# Side-chain preferences of a minibinder against SsrA-binding protein

The starting design was a helical minibinder of 65 residues, modelled against SsrA-binding protein from Planctomycetota.

Target sequence: MAKSSEQPVRGPRIANRKARHDYDIVEVVECGLELVGTEVKSLRAGQAKIDEAYARVRGGEVFLVGATISPYPQAAEAMQHDPTRDRRLLLHRRQIAQLESHVKQKGKTLIPLAVYFKNGWAKCEIGVAVGKKQHDKRQDLRTRDHQREIAREMRRRNR

Starting design: NVDLEYARELYERFSRANNGKDPALMEEFERKLAEFEEADEEGDEDRAYDLAMEMLNMVMEAEAQ

In silico complex, binder last:
Amino acid sequence: MAKSSEQPVRGPRIANRKARHDYDIVEVVECGLELVGTEVKSLRAGQAKIDEAYARVRGGEVFLVGATISPYPQAAEAMQHDPTRDRRLLLHRRQIAQLESHVKQKGKTLIPLAVYFKNGWAKCEIGVAVGKKQHDKRQDLRTRDHQREIAREMRRRNR
Amino acid sequence: NVDLEYARELYERFSRANNGKDPALMEEFERKLAEFEEADEEGDEDRAYDLAMEMLNMVMEAEAQ
Repeated sequence: MAKSSEQPVRGPRIANRKARHDYDIVEVVECGLELVGTEVKSLRAGQAKIDEAYARVRGGEVFLVGATISPYPQAAEAMQHDPTRDRRLLLHRRQIAQLESHVKQKGKTLIPLAVYFKNGWAKCEIGVAVGKKQHDKRQDLRTRDHQREIAREMRRRNR
Repeated sequence: NVDLEYARELYERFSRANNGKDPALMEEFERKLAEFEEADEEGDEDRAYDLAMEMLNMVMEAEAQ
């Protein structure tokens, strides 16, 4: 436990910075991220992008689609990975069922929030995302005025 | 989505990457696979998942060599 201070860093945390700007994240699930060896090296060097990626549920499995992990230049040519290949996410069965249920709901999508190493294991946080309406970003003024009177409009409070 | 079929896929990947280089590590992997099989048969999904993650990590480390 005290010896962890002498260990190499576990690698950077690669965040999808646009995700929380563009979406309301209603649930987060941490998944195992299945990599191949050259991808591990590139990811530890921080050479990945997930800003345009998403997750797809298919056939009882979940895949990370559209994430880019750069080639690792020192790897043998035969060991090179496809930078944009689909990557399997490892989840408990109950978590897969939850995500599948969410994506069947209109307006919900699955997006990666971050990729990182945890205790040496590659992990990916998947967020269940609902698109923000752009007027939410402009609503501060209007909402303040109306929320006082329409606060009970939140009669949705009783729903 | 971690089932016996997936665990055996990991075994094949590990065996290929390790390729006889480290017999002790191969034995460790085989012990984890046997534990996975037991957990899977017992329906212990949490233990099976943890074992699958451990095996996957061993595969990725071996492939990164």

Binder helix 3 lay across the target's strands, with Tyr49 and Met53 against target Leu90. Its acidic beginning met target Arg93 and Arg94, and its far end reached target Gly37 and Lys41. From binder helix 1, Tyr6 and Arg13 engaged target Glu34.

All structures and effects described here were computed, without laboratory measurement. Each mutant carried edits to the binder and was compared with the template, the best design up to that point.

## Helix 3 and the surface around target Leu90

The first mutant, Glu9Arg/Glu45Asp/Glu54Asp, scored above the starting design and became the template. In helix 3, Asp54 hydrogen-bonded to target Trp121, where glutamate had only packed, while Asp45 gave up a salt bridge to target Arg93. Arg9, in helix 1, lay near the like-charged target Arg88. The new hydrogen bond may have helped, but no edit was tested alone.

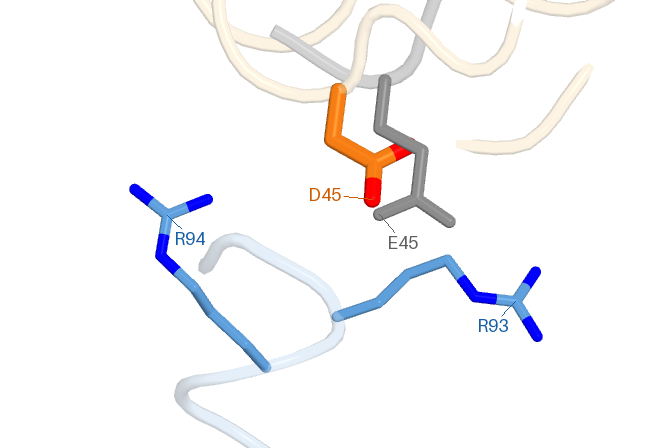
Glu45Asp beside target Arg93 and Arg94, with the old side chain gray, the new one orange and target residues blue. Throughout, dashed lines are the polar contacts of just the one model drawn; some don't hold up in repeat predictions, and the text doesn't count them.

For Asn1Gly/Asp46Pro/Asp50Gly, the predicted effect was negative. At the binder's N-terminus, hydrogen bonds to target Glu61, Leu89 and Leu91 gave way to a backbone bond with target Gly60. Pro46 lost the hydrogen bond to target His92 and the salt bridge to Arg94, and Gly50 only grazed target Trp121. Any of these losses could have contributed.

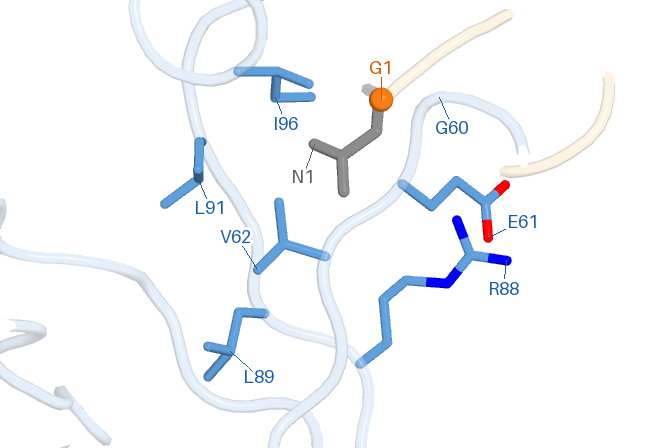
Asn1Gly near target Gly60, Glu61, Leu89 and Leu91.

Arg13Ile/Tyr49Arg/Met53Thr scored far below the template, and no reliable pose emerged. Arg13 had formed a salt bridge with target Glu34, Tyr49 had covered target Leu90, Leu91 and His92, and Met53 had rested on target Gly32, Leu90 and Trp121. Removing a charge pair and both large central side chains together probably left too little to locate the binder.

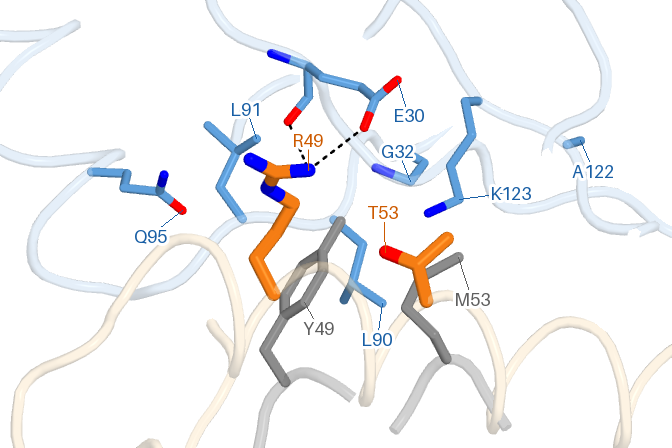
Tyr49Arg and Met53Thr near target Gly32, Leu90 and Leu91.

With Asp46Gln/Tyr49Val/Ala64Gln, predicted binding was greatly reduced. Neutral Gln46 lost target His92 and Arg94. Val49 still touched target Leu91 and His92 but lacked tyrosine's hydrogen bonds to the target backbone, and Gln64 made no lasting contact. The binder also shifted, breaking the salt bridge from its Arg13 to target Glu34.

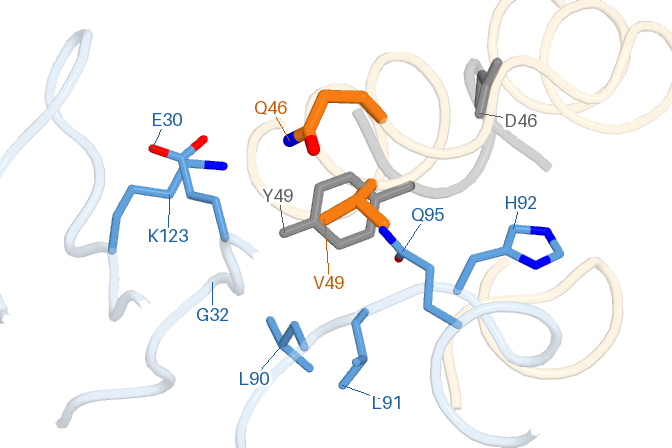
Tyr49Val and Asp46Gln near target Leu90, His92 and Gln95.

Met53Asn, a single edit, scored below the template. Asparagine kept contact with target Trp121 but not with Gly32 or Leu90, and binder Asn1 lost its hydrogen bond to target Glu61. A short polar amide seemed a poor substitute for methionine on this largely nonpolar patch.

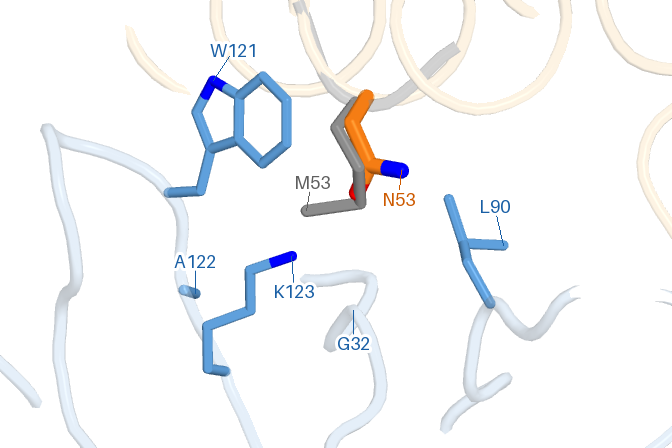
Met53Asn among target Gly32, Leu90 and Trp121.

The predicted effect of Asp46Ile/Met53Ile/Leu56His was strongly negative, with no dependable placement of the binder. Isoleucine could not reproduce the salt bridge from Asp46 to target Arg94, and at position 53 it offered less reach than methionine. Histidine replaced a leucine that had leaned on target Glu34. The individual costs remained unresolved.

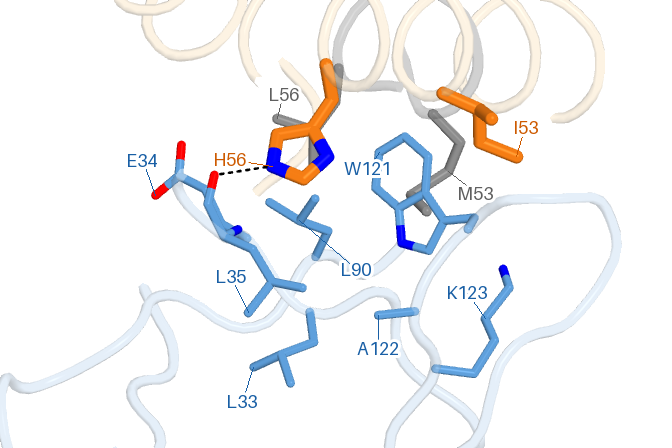
Met53Ile and Leu56His near target Glu34, Leu90 and Trp121.

Predicted binding was reduced for Tyr6Pro/Met53Phe/Asp54His. Phe53 preserved methionine's contacts and added target Lys123, but Pro6 lost target Glu34 and Leu90, and His54 no longer held target Trp121. Proline may also have disturbed helix 1, since neighbouring Asn1 lost its hydrogen bonds. Phenylalanine itself was therefore not shown to be unfavorable.

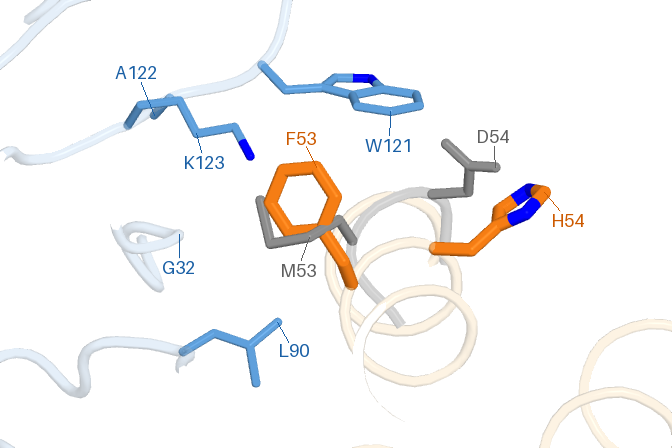
Met53Phe and Asp54His near target Leu90, Trp121 and Lys123.

## Helix 1 and the two ends of helix 3

Glu63Ser scored far below the template. Near the end of helix 3, the glutamate had only brushed target Leu35, Val36 and Gly37, and serine made no persistent contact. So light a contact did not explain so large an effect, although in the starting design this glutamate had hydrogen-bonded to the backbone of target Gly37.

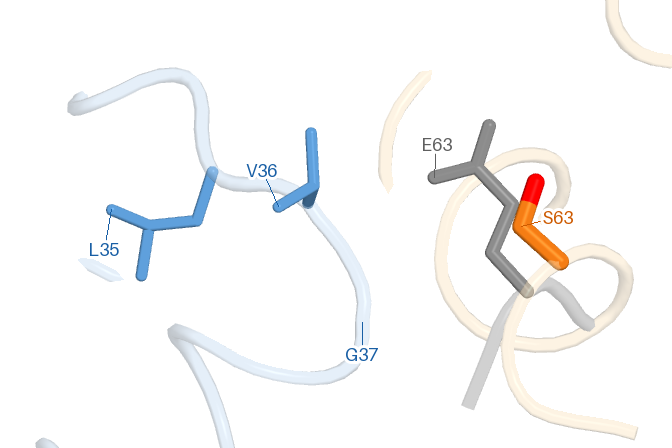
Glu63Ser beside target Leu35, Val36 and Gly37.

Tyr6Ser/Arg9Leu/Glu63Arg also had a strongly negative predicted effect, and its pose was uncertain. Ser6 lacked the ring that had spanned target Glu34, Arg88 and Leu90, while Leu9 removed a positive charge near target Arg88. Position 63 had already proved sensitive, so reversing its charge may alone have been enough.

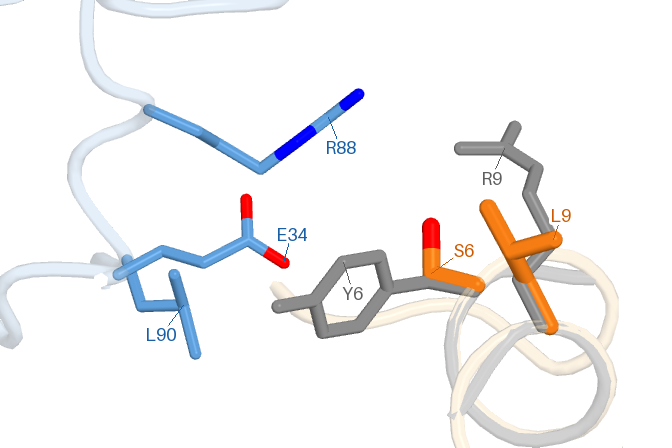
Tyr6Ser and Arg9Leu, laid onto the template's pose, near target Glu34, Arg88 and Leu90.

For Asp45Arg, predicted binding was reduced. The aspartate had made only glancing contacts at the start of helix 3, whereas arginine brought a positive charge close to target Arg93. Binder Asp46 also lost its bonds to target His92 and Arg94, suggesting that repulsion had unsettled the neighbouring interactions.

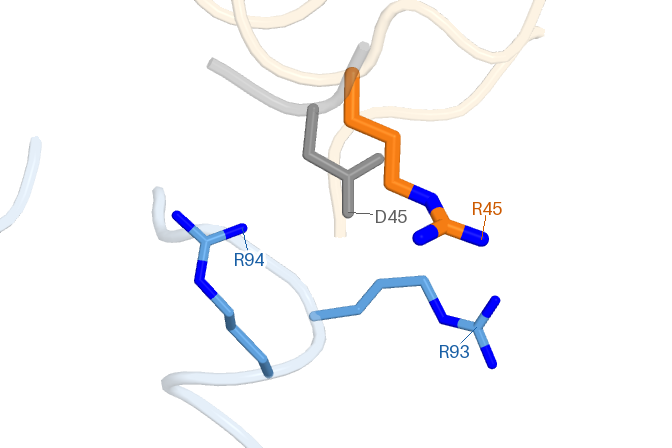
Asp45Arg facing target Arg93 and Arg94.

Arg13Glu/Tyr49Thr/Ala64Leu fell far below the template and could not be placed with confidence. Glu13 put an acid where arginine had paired with target Glu34, and Thr49 removed the ring covering target Leu90 to His92. Either was a plausible cause, so little could be concluded about Leu64, at the position beside target Lys41.

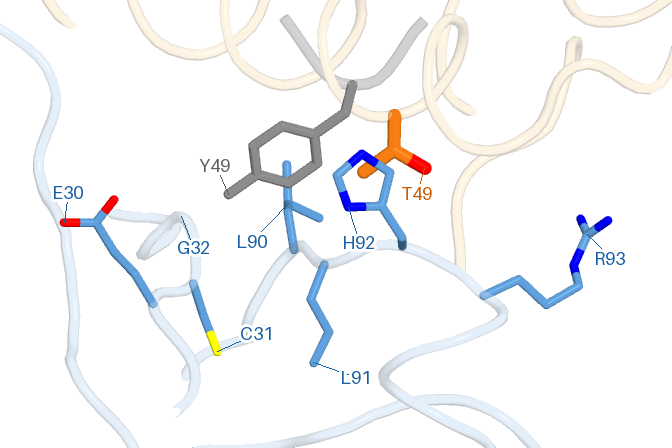
Tyr49Thr near target Gly32, Leu90, Leu91 and His92.

The predicted effect of Asp50Leu/Glu63Lys/Ala64Tyr was strongly negative, again without a trustworthy pose. Asp50 had rested against target Trp121, and the backbone of Ala64 had bonded to target Lys41. Lys63 removed the sensitive glutamate and added positive charge near that lysine, obscuring any effect of the other edits.

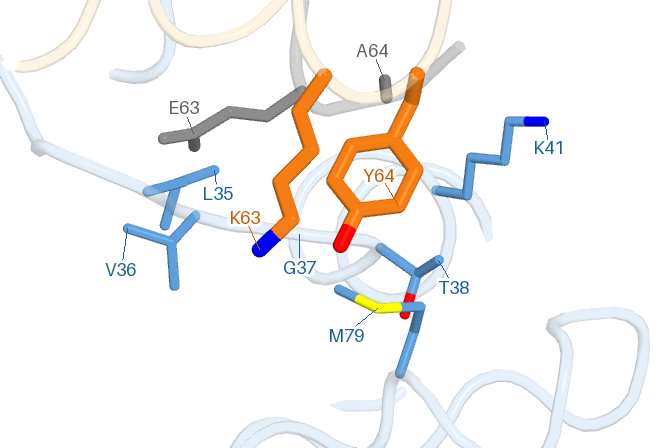
Ala64Tyr and Glu63Lys near target Val36, Gly37 and Lys41.

## The chain termini and their neighbours

Predicted binding was improved by Asn1Gly/Val59Thr/Ala64Met, and this mutant became the template. Met64 kept the backbone bond to target Lys41 and added packing against target Gly37, Val40 and Lys41. Gly1 surrendered asparagine's hydrogen bonds, and position 59 had no stable target contact before or after. The added nonpolar packing was the likeliest benefit, though it was not isolated.

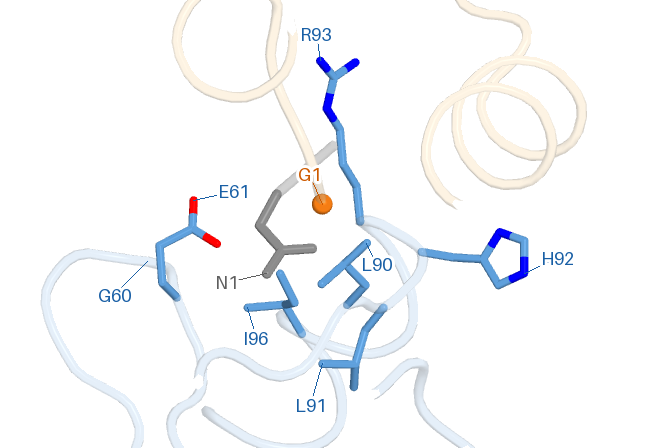
Asn1Gly near target Glu61, Leu91, Arg93 and Ile96.

Glu63Gln scored far below the new template. Glutamate had accepted a hydrogen bond from the backbone of target Gly37, whereas glutamine merely skimmed that region. Because the two are similar in size, this pointed to a need for the carboxylate, which suits the exposed backbone NH groups at the start of a helix.

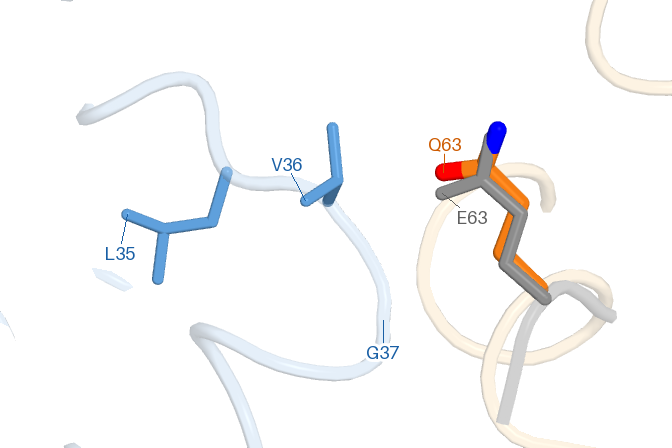
Glu63Gln beside target Leu35, Val36 and Gly37.

With Tyr6Lys/Asp50Asn/Met64Lys, predicted binding was sharply reduced and no convincing pose remained. Lysines replaced the tyrosine beside target Arg88 and the methionine against target Lys41, potentially exchanging packing for repulsion at both sites. Asp50 had only grazed target Trp121, so its edit seemed the less likely cause.

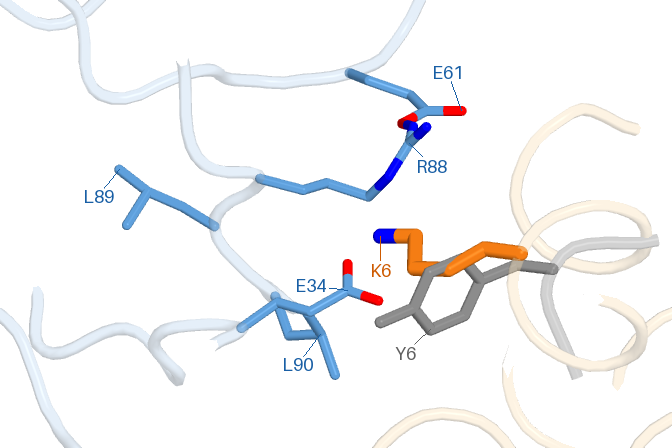
Tyr6Lys near target Glu34, Arg88 and Leu90.

Val2Leu/Leu56Thr/Met64Arg likewise scored far below the template, leaving the binding mode undefined. Val2 and Leu56 had both touched target Leu90, and the edits enlarged one and shortened the other. Arg64 again placed positive charge near target Lys41, though its share of the loss was unknown.

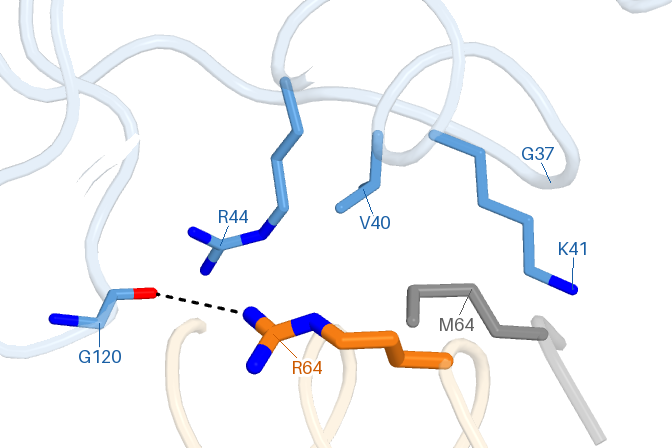
Met64Arg near target Val40, Lys41 and Arg44.

## Contacts at target Arg88, Val40 and Trp121

Arg9His left predicted binding essentially unchanged, and the template kept arginine. Histidine removed the like-charge pairing with target Arg88 and only lightly touched target Glu34. This helix 1 position apparently contributed little with either residue.

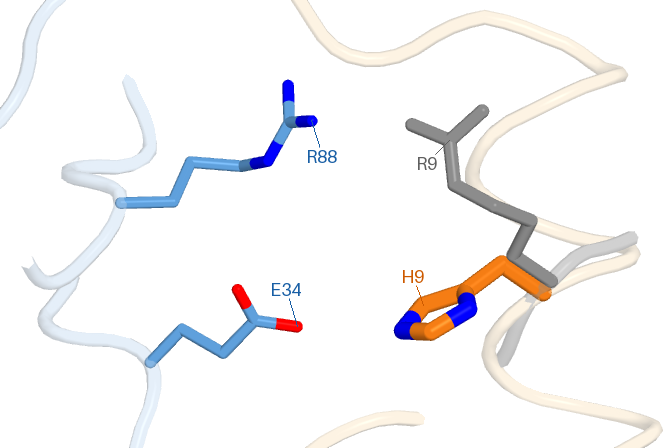
Arg9His near target Glu34 and Arg88.

The predicted effect of Met60Thr was positive, and the edit was carried forward. Late in helix 3, methionine had packed against target Leu35 and Val40, while threonine met target Val36 and Val40. Binder Asp50 regained its packing on target Trp121, and binder Leu56 left target Leu90. The smaller side chain may have let the helix settle more favorably.

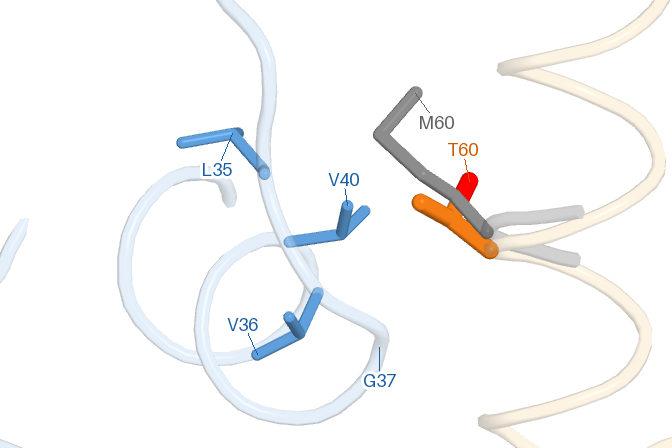
Met60Thr among target Leu35, Val36, Gly37 and Val40.

Asp54Lys scored below the template. Lysine lay against target Trp121 but lost aspartate's hydrogen bond, and binder Asp50 lost its packing on the same ring. A short acceptor, able to engage the indole NH, seemed to suit this site better.

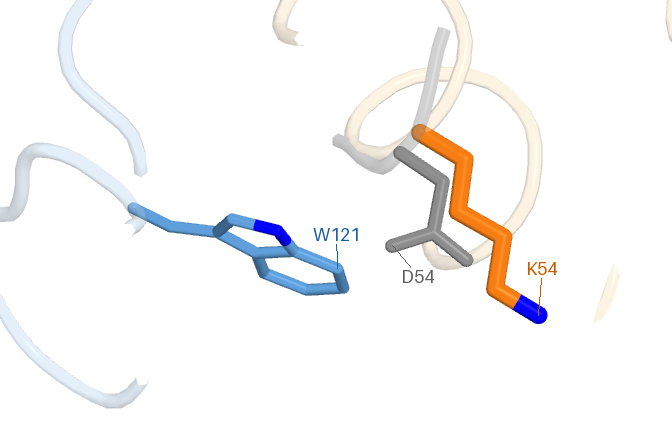
Asp54Lys beside target Trp121.

## What the target wants from a binder

The best design was the Met60Thr mutant, which carried Asn1Gly/Glu9Arg/Glu45Asp/Glu54Asp/Val59Thr/Met60Thr/Ala64Met relative to the start. It scored far above the starting design, with a confidently predicted interface.

Final design: GVDLEYARRLYERFSRANNGKDPALMEEFERKLAEFEEADEEGDDDRAYDLAMDMLNMTTEAEMQ

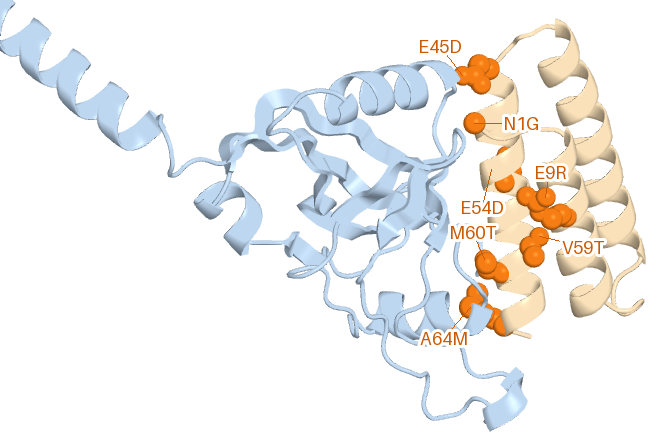
The final complex, with the target pale blue, the binder pale orange and side chains that differ from the start as orange spheres.

The predictions favored a central patch of large binder side chains, Tyr49 and Met53, over target Gly32 and Leu90, with Tyr6 and Arg13 holding target Glu34. Of these, only Met53 was edited alone, supporting a nonpolar residue with sufficient reach. The others were implicated by combined edits.

Around that patch, the predictions favored acids: binder Asp45 and Asp46 toward target His92, Arg93 and Arg94, Asp54 toward target Trp121, and above all Glu63 toward the backbone of target Gly37. Near target Val40, they preferred compact threonine at binder position 60 and, less certainly, methionine at 64. Binder position 9 accepted arginine or histidine.

The changes to avoid, on these predictions, were replacing binder Glu63, even with glutamine, placing a short polar residue at 53, and introducing positive charge at 45 or 54. Removing the tyrosines at 6 and 49, or putting a basic residue at 64, also appeared unfavorable, though only in combination with other edits.